# Fitting a nanobody to the helices of FliS

The surface in question is a helical face of FliS, a flagellar export chaperone, here from Rhodospirillales. It mixes aromatic and aliphatic side chains with exposed glycines and polar groups. The binder is a nanobody, and numbering runs sequentially along each chain rather than by an antibody scheme.

Target: MEMNAYRETLFDGAADIAWLTQGWRGLRLYGRKARAAILDGDAAAKAAMIHRADQLLNVMSGILDSSDASELGQRLMTLYTALRYDLLRANAENSLAALDDYESALARLDRDMIKSSESARLP

Starting nanobody: QVQLQESGGGLVQPGGSLRLSCAASGTDVSTNYIGWYRQAPGKERELVASIAPDGLPLYAESVEGRFTISRDNVKNTLYLQMNSLKPEDTAMYYCRDFNTRSWGQGTQVTVSS

Structure prediction before any mutation:
């Protein structure tokens, strides 16, 4: 997924792309804290961290400039929905495997987005 | 109903400082992603700084080291401390709450040179 195509599909301008890096950092952080909470048996901390991640995904979904106007926007909504489902599974089942799926998807996406963001800054 | 009201803009000479405020109601700056954008005449609106609920800031490269974003959770207010101001910092500055997709009306910053 090309960062420039992602930016052009989701919003006009580079400003929202810069903010997305803060969003993705937050998603990774909350996932790690949810994992730690599951390992510690701390159900309240697990639920709180998963809730924060879910709220952040809701914010990131709201930045999308189209409800279903483009194939890329639809693919990103599908990805965000899958991440929310992984968080639901992690919470309901204390599932470290669900968090593995979540973190793997984020790591792949984050690398793709960082590479494209650096290219966009050059022009 | 969400309301964001910016203040603290004005005319300042190069090298000077200003502190912008964004008073929020109907939303909670302590739990939301919130930040500052700016728009110079004839240019696109650009992110200046944002702050996450855990307090981690993000800055545009053009302002890093000169601007500081912060908040007062008791006053439900977001701040932007702007130091070492340059003529290219001249713009309308807007507060944005990302969770509610809300914007303020803006406050003008003019760095005269």
């Amino acid at each position: 997924m090309e960062m420039n195509a992602y930016r052009e599909t989701l919003f006009d301008g580079a400003a929202d792309i810069a903010w997305l890096t803060q969003g993705w950092r937050g998603l990774r952080l909350y996932g790690r804290k949810a994992r730690a909470a599951i390992l510690d048996g701390d159900a309240a901390a697990k639920a709180a961290m998963i809730h924060r991640a879910d709220q952040l995904l809701n914010v990131m979904s709201g930045i999308l400039d189209s409800s279903d106007a483009s194939e890329l926007g639809q693919r990103l909504m599908t990805l965000y929905t899958a991440l929310r489902y992984d968080l639901l599974r992690a919470n309901a089942e204390n599932s470290l495997a669900a968090l593995d799926d979540y973190e793997s998807a984020l790591a792949r996406l984050d690398r793709d987005m960082i590479k494209s963001s650096e290219s966009a800054r050059l022009p | 109903q969400v309301q964001l009201q910016e203040s603290g803009g004005g005319l300042v000479q190069p090298g000077g400082s200003l502190r912008l405020s964004c008073a929020a109601s109907g939303t909670d700056v302590s739990t939301n992603y919130i930040g500052w954008y700016r728009q110079a005449p004839g240019k696109e609106r650009e992110l200046v700084a944002s702050i996450a609920p855990d307090g981690l800031p993000l800055y545009a490269e053009s302002v890093e080291g000169r601007f500081t974003i912060s908040r007062d959770n008791v006053k439900n207010t977001l701040y932007l401390q702007m130091n070492s101001l340059k003529p290219e910092d001249t713009a309308m500055y807007y507060c944005r709450d990302f969770n509610t997709r809300s914007w303020g009306q803006g406050t003008q910053v003019t760095v005269s040179s």

Every structure and outcome here is computed, with binding judged from predicted complexes rather than measured. Each design is compared with its parent, the best design so far. Mutated residues are always the nanobody's.

## The CDR2 loop

What does Asp54→Ile do? The starting nanobody has no reliable placement on FliS, so Asp54 has no known partners.

Prediction: The design is less likely to bind, by the model. Its placement stays uncertain, leaving no contacts to explain why.

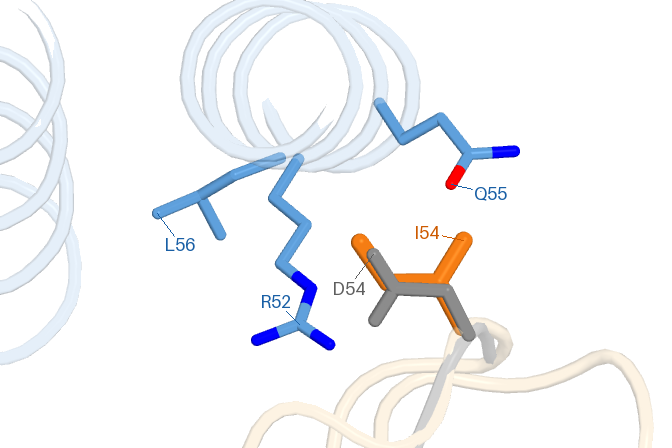
Asp54→Ile near target Arg52, Gln55 and Leu56, with the old side chain overlaid in gray, the new one orange and target residues blue. The close-ups each come from a single predicted structure, whose polar contacts are dashed; a bond that most other predictions lack is treated as absent in the text.

How about Ser50→Leu, at another position without known partners?

Prediction: The model rates binding less likely, and again finds no dependable pose to interpret.

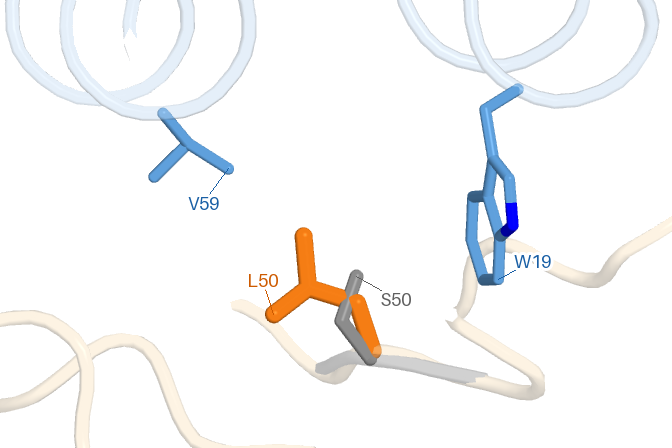
Ser50→Leu near target Trp19 and Val59, with the parent overlaid.

What follows from Pro57→Gly, in the same unplaced parent?

Prediction: This one is more likely to bind and becomes the parent. Gly57 has no consistent target contact, so its flexibility may help by letting the loop settle.

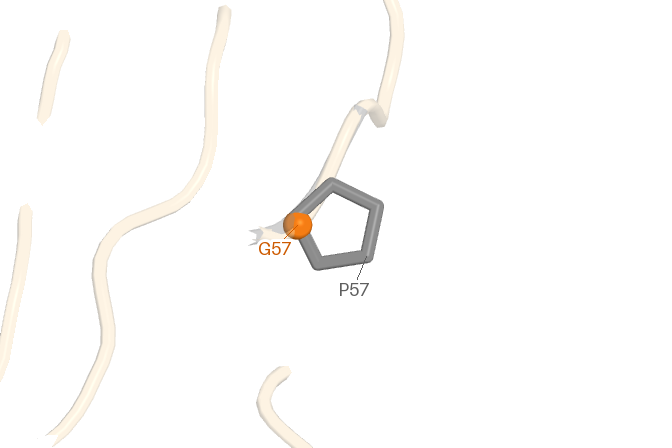
Pro57→Gly with the parent overlaid and no target residue close enough to draw.

## CDR3 and target Trp19

Phe98 now rests against target Trp19 and Ile63. What happens with Phe98→Trp?

Prediction: Binding becomes far less likely, by the model. The pose turns uncertain, perhaps because this parent cannot accommodate a larger ring.

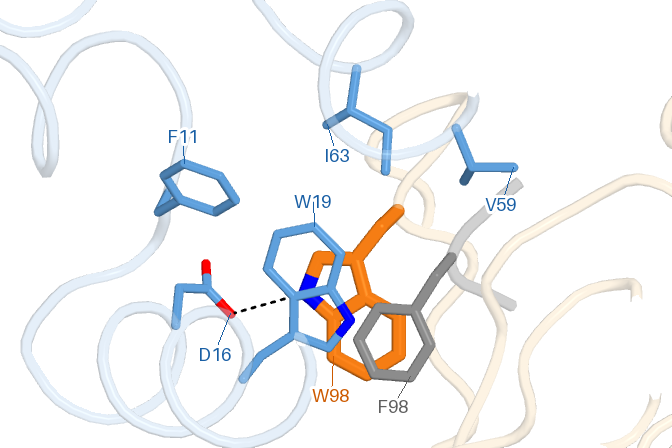
Phe98→Trp among target Phe11, Asp16, Trp19, Val59 and Ile63.

And Phe98→Tyr, which adds a hydroxyl beside the same target residues?

Prediction: The model finds it less likely to bind and cannot place it reliably. Room may again be the issue.

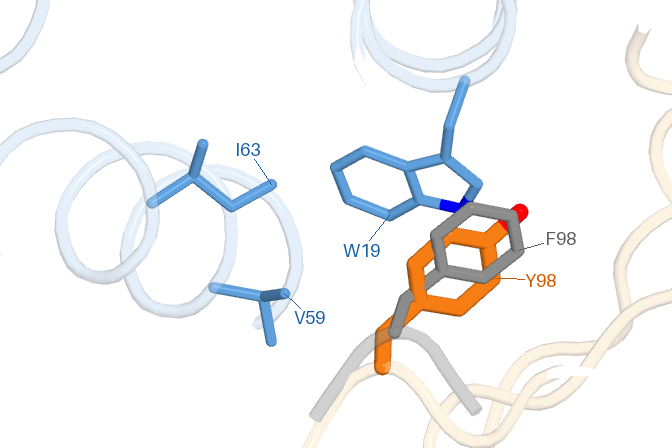
Phe98→Tyr near target Trp19, Val59 and Ile63.

## CDR2 across the helices

Ala52 only grazes target Tyr30. What does Ala52→Val change?

Prediction: The design is more likely to bind, by the model, and is carried forward. Val52 meets target Leu56 and the pose shifts. Binder Tyr33 gains contact with target Gly23 and Met60, plus a hydrogen bond to the Gly23 backbone. A little hydrophobic bulk seems to reseat the interface.

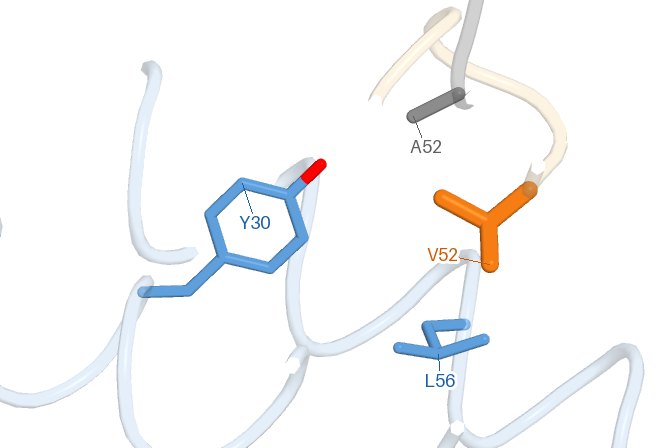
Ala52→Val beside target Tyr30 and Leu56.

What about Leu58→Ser, where the leucine lies over target Gln22 and Gly26?

Prediction: Modelled binding is much less likely. Ser58 keeps only Gln22, and the nanobody moves. Binder Val52 and Pro53 find target Tyr30, and Pro53 also reaches Arg52, but binder Tyr33 loses target Trp19, Met60 and Ile63. Leucine probably steadies the pose by covering the flat spot that glycine leaves on a helix.

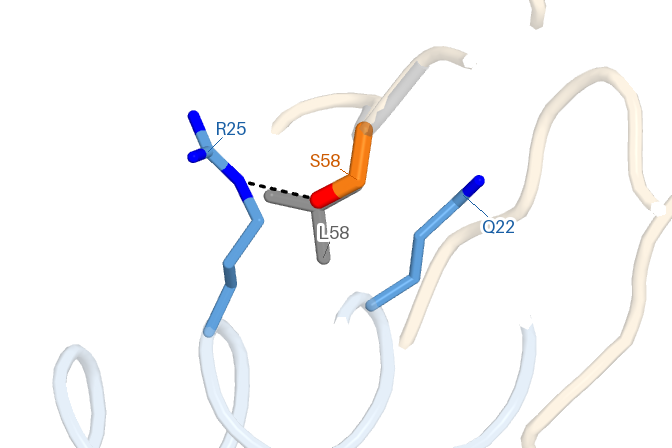
Leu58→Ser near target Gln22 and Arg25, with the parent overlaid.

## CDR1 and CDR3

How do Val29→Ile and Phe98→Trp fare together? Val29 has no stable partner, and in this parent Phe98 touches only target Trp19.

Prediction: The pair is more likely to bind, by the model, and both mutations stay. Trp98 spans target Trp19 and Ile63, while Ile29 has no regular contact. Tryptophan lost earlier, so context matters, but the contributions of Ile29, Trp98 and the shifted pose cannot be separated.

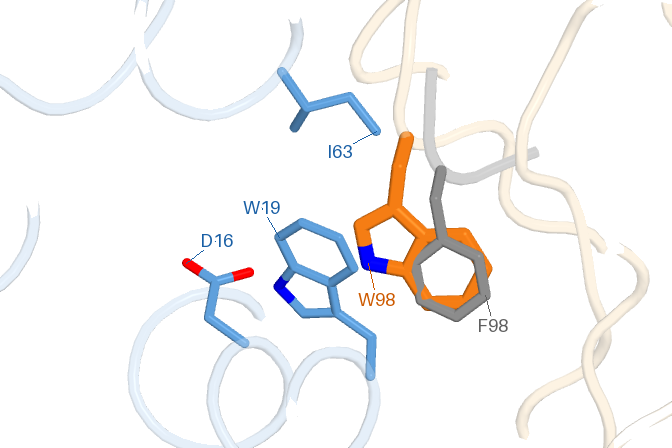
Phe98→Trp near target Asp16, Trp19 and Ile63.

Arg101 hydrogen-bonds to target Ser67. Does Arg101→Lys matter?

Prediction: Binding is about equally likely, and the parent stays. Lys101 forms a salt bridge with target Asp65, apparently an even trade of polar contacts.

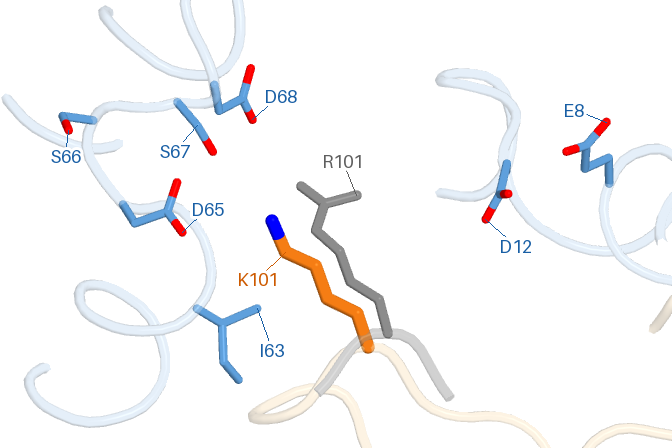
Arg101→Lys near target residues including Asp65, Ser66 and Ser67.

## Around target Gln22 and Gly23

Ser50 hydrogen-bonds to target Gln22 through both backbone and side chain. What does Ser50→Thr do?

Prediction: The model makes it far less likely to bind. The side-chain bond survives, but the backbone bond disappears. An extra methyl may crowd the site, which would also fit leucine's earlier loss.

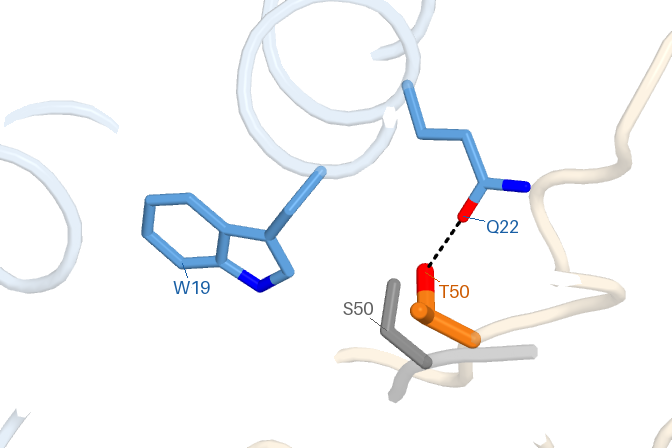
Ser50→Thr beside target Trp19 and Gln22.

How does the isomer swap Leu58→Ile play out over target Gln22 and Gly26?

Prediction: Binding is much less likely, with no trustworthy pose. Isoleucine branches closer to the backbone, so, taken with serine, this suggests the site needs leucine's shape as well as its hydrophobicity.

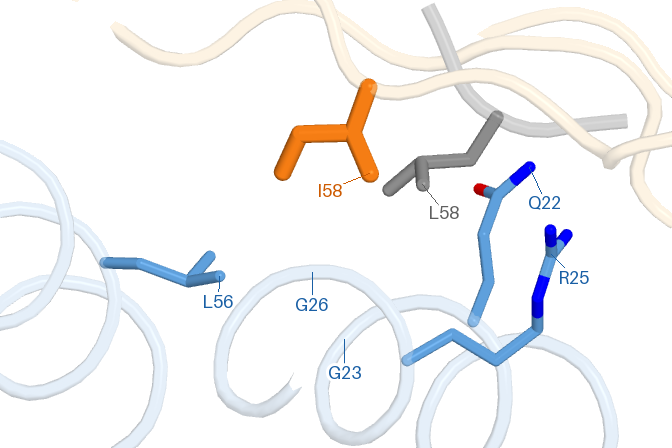
Leu58→Ile near target Gln22, Gly23, Arg25, Gly26 and Leu56.

What comes of Tyr33→Leu with Ser102→Leu? Tyr33 hydrogen-bonds to the backbone of target Trp19 and Gly23, and nestles among those residues, Leu56, Val59, Met60 and Ile63. Ser102 has no lasting contact.

Prediction: By the model, the pair is far less likely to bind. Leu33 retains only Trp19, and Leu102 finds no steady partner. The pose shifts, and CDR2 trades contacts with target Tyr30 and Leu56 for others with Trp19 and Arg52. Losing tyrosine's ring and hydroxyl is the likely cause, though neither mutation is tested alone.

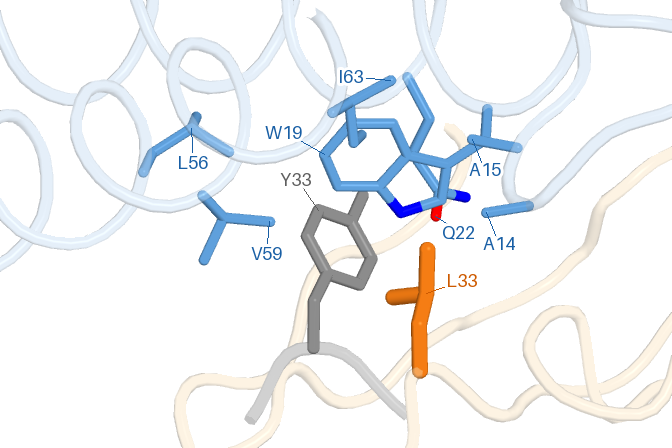
Tyr33→Leu among target residues including Trp19, Gln22, Leu56, Val59 and Ile63.

## The CDR2 tip and flank

Asp54 now hydrogen-bonds to target Tyr30 and leans on Arg52. What about Asp54→Phe?

Prediction: The model considers it more likely to bind, making it the parent. Phe54 gives up the hydrogen bond and lies against target His51, Arg52 and Gln55. Such polar side chains offer flat faces and carbon stems that can suit a ring. The earlier isoleucine lacked both a ring and a settled pose.

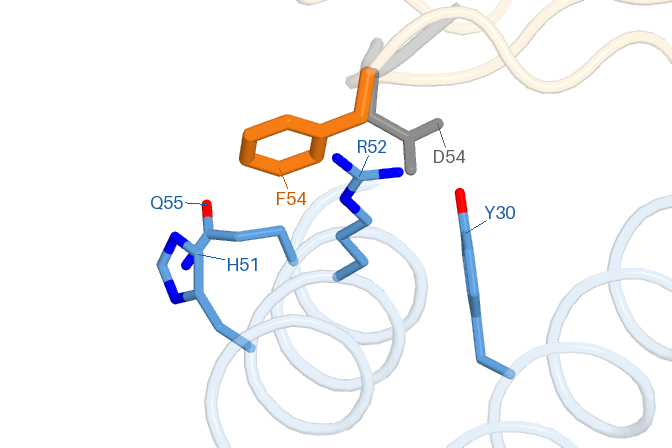
Asp54→Phe near target Tyr30, His51, Arg52 and Gln55.

Tyr59 hydrogen-bonds to target Arg25 through its backbone. What is the effect of Tyr59→Val?

Prediction: Modelled binding becomes far less likely. The bond remains, yet binder Phe54 loses target His51 and binder Asn99 loses target Ile63. Tyrosine may support the nanobody's shape, though the contacts do not show how.

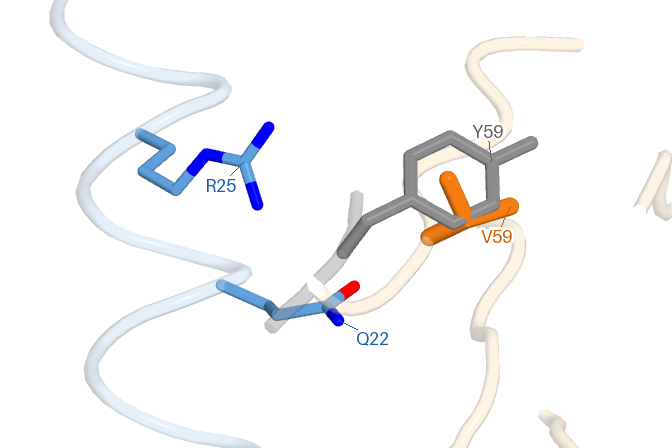
Tyr59→Val near target Gln22 and Arg25.

And Thr31→Ile with Tyr59→Trp? Thr31 just brushes target Val59, while Tyr59 makes that backbone bond to Arg25.

Prediction: This design is much less likely to bind, and the model cannot settle on a pose. Either mutation could be responsible.

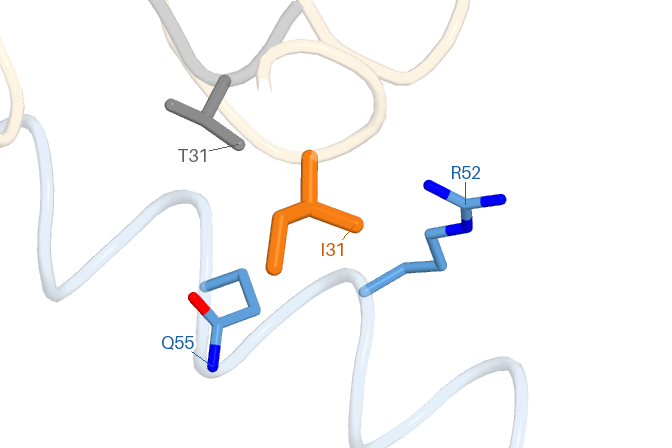
Thr31→Ile near target Arg52 and Gln55.

## CDR3 and target Ile63

What happens with Trp98→Gly, where the ring covers target Trp19 and Ile63?

Prediction: Binding is far less likely, by the model. Gly98 scarcely reaches either residue. Binder Tyr37 picks up Trp19, but Tyr33 loses target Leu56 and Asn99 loses Ile63. This patch appears to need a ring over it.

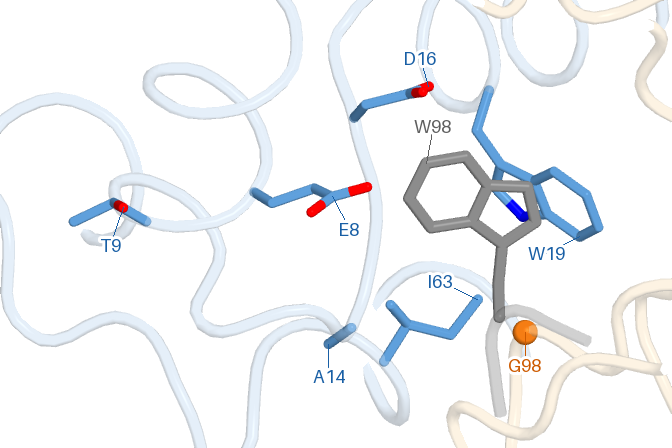
Trp98→Gly near target residues including Asp16, Trp19 and Ile63.

## What FliS asks of a binder

The best design carries Val29→Ile, Ala52→Val, Asp54→Phe, Pro57→Gly and Phe98→Trp. The model places it confidently and rates it far more likely to bind than the start.

Final nanobody: QVQLQESGGGLVQPGGSLRLSCAASGTDISTNYIGWYRQAPGKERELVASIVPFGLGLYAESVEGRFTISRDNVKNTLYLQMNSLKPEDTAMYYCRDWNTRSWGQGTQVTVSS

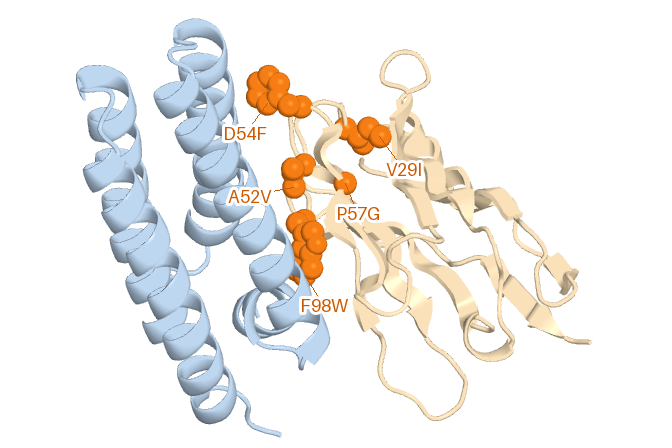
The final complex, with FliS pale blue, the nanobody pale orange and changed side chains as orange spheres.

The predictions favor aromatic side chains at three binder positions. Tyr33 fills the hydrophobic patch between helices and hydrogen-bonds to the target backbone, Trp98 covers target Trp19 and Ile63, and Phe54 lies against target His51, Arg52 and Gln55.

Around them, the model prefers a modest hydrophobe at 52, glycine at 57, leucine at 58, tyrosine at 59 and a small serine at 50 for bonding to target Gln22. Binder Leu47, Pro53, Leu56 and Asn99 add contacts but are untested, and position 101 accepts arginine or lysine.

The predictions argue against enlarging Ser50, reshaping Leu58 or removing the rings at 59 and 98, and probably at 33. They also caution against judging a mutation apart from its context, since tryptophan at 98 appears in both a losing design and a winning one.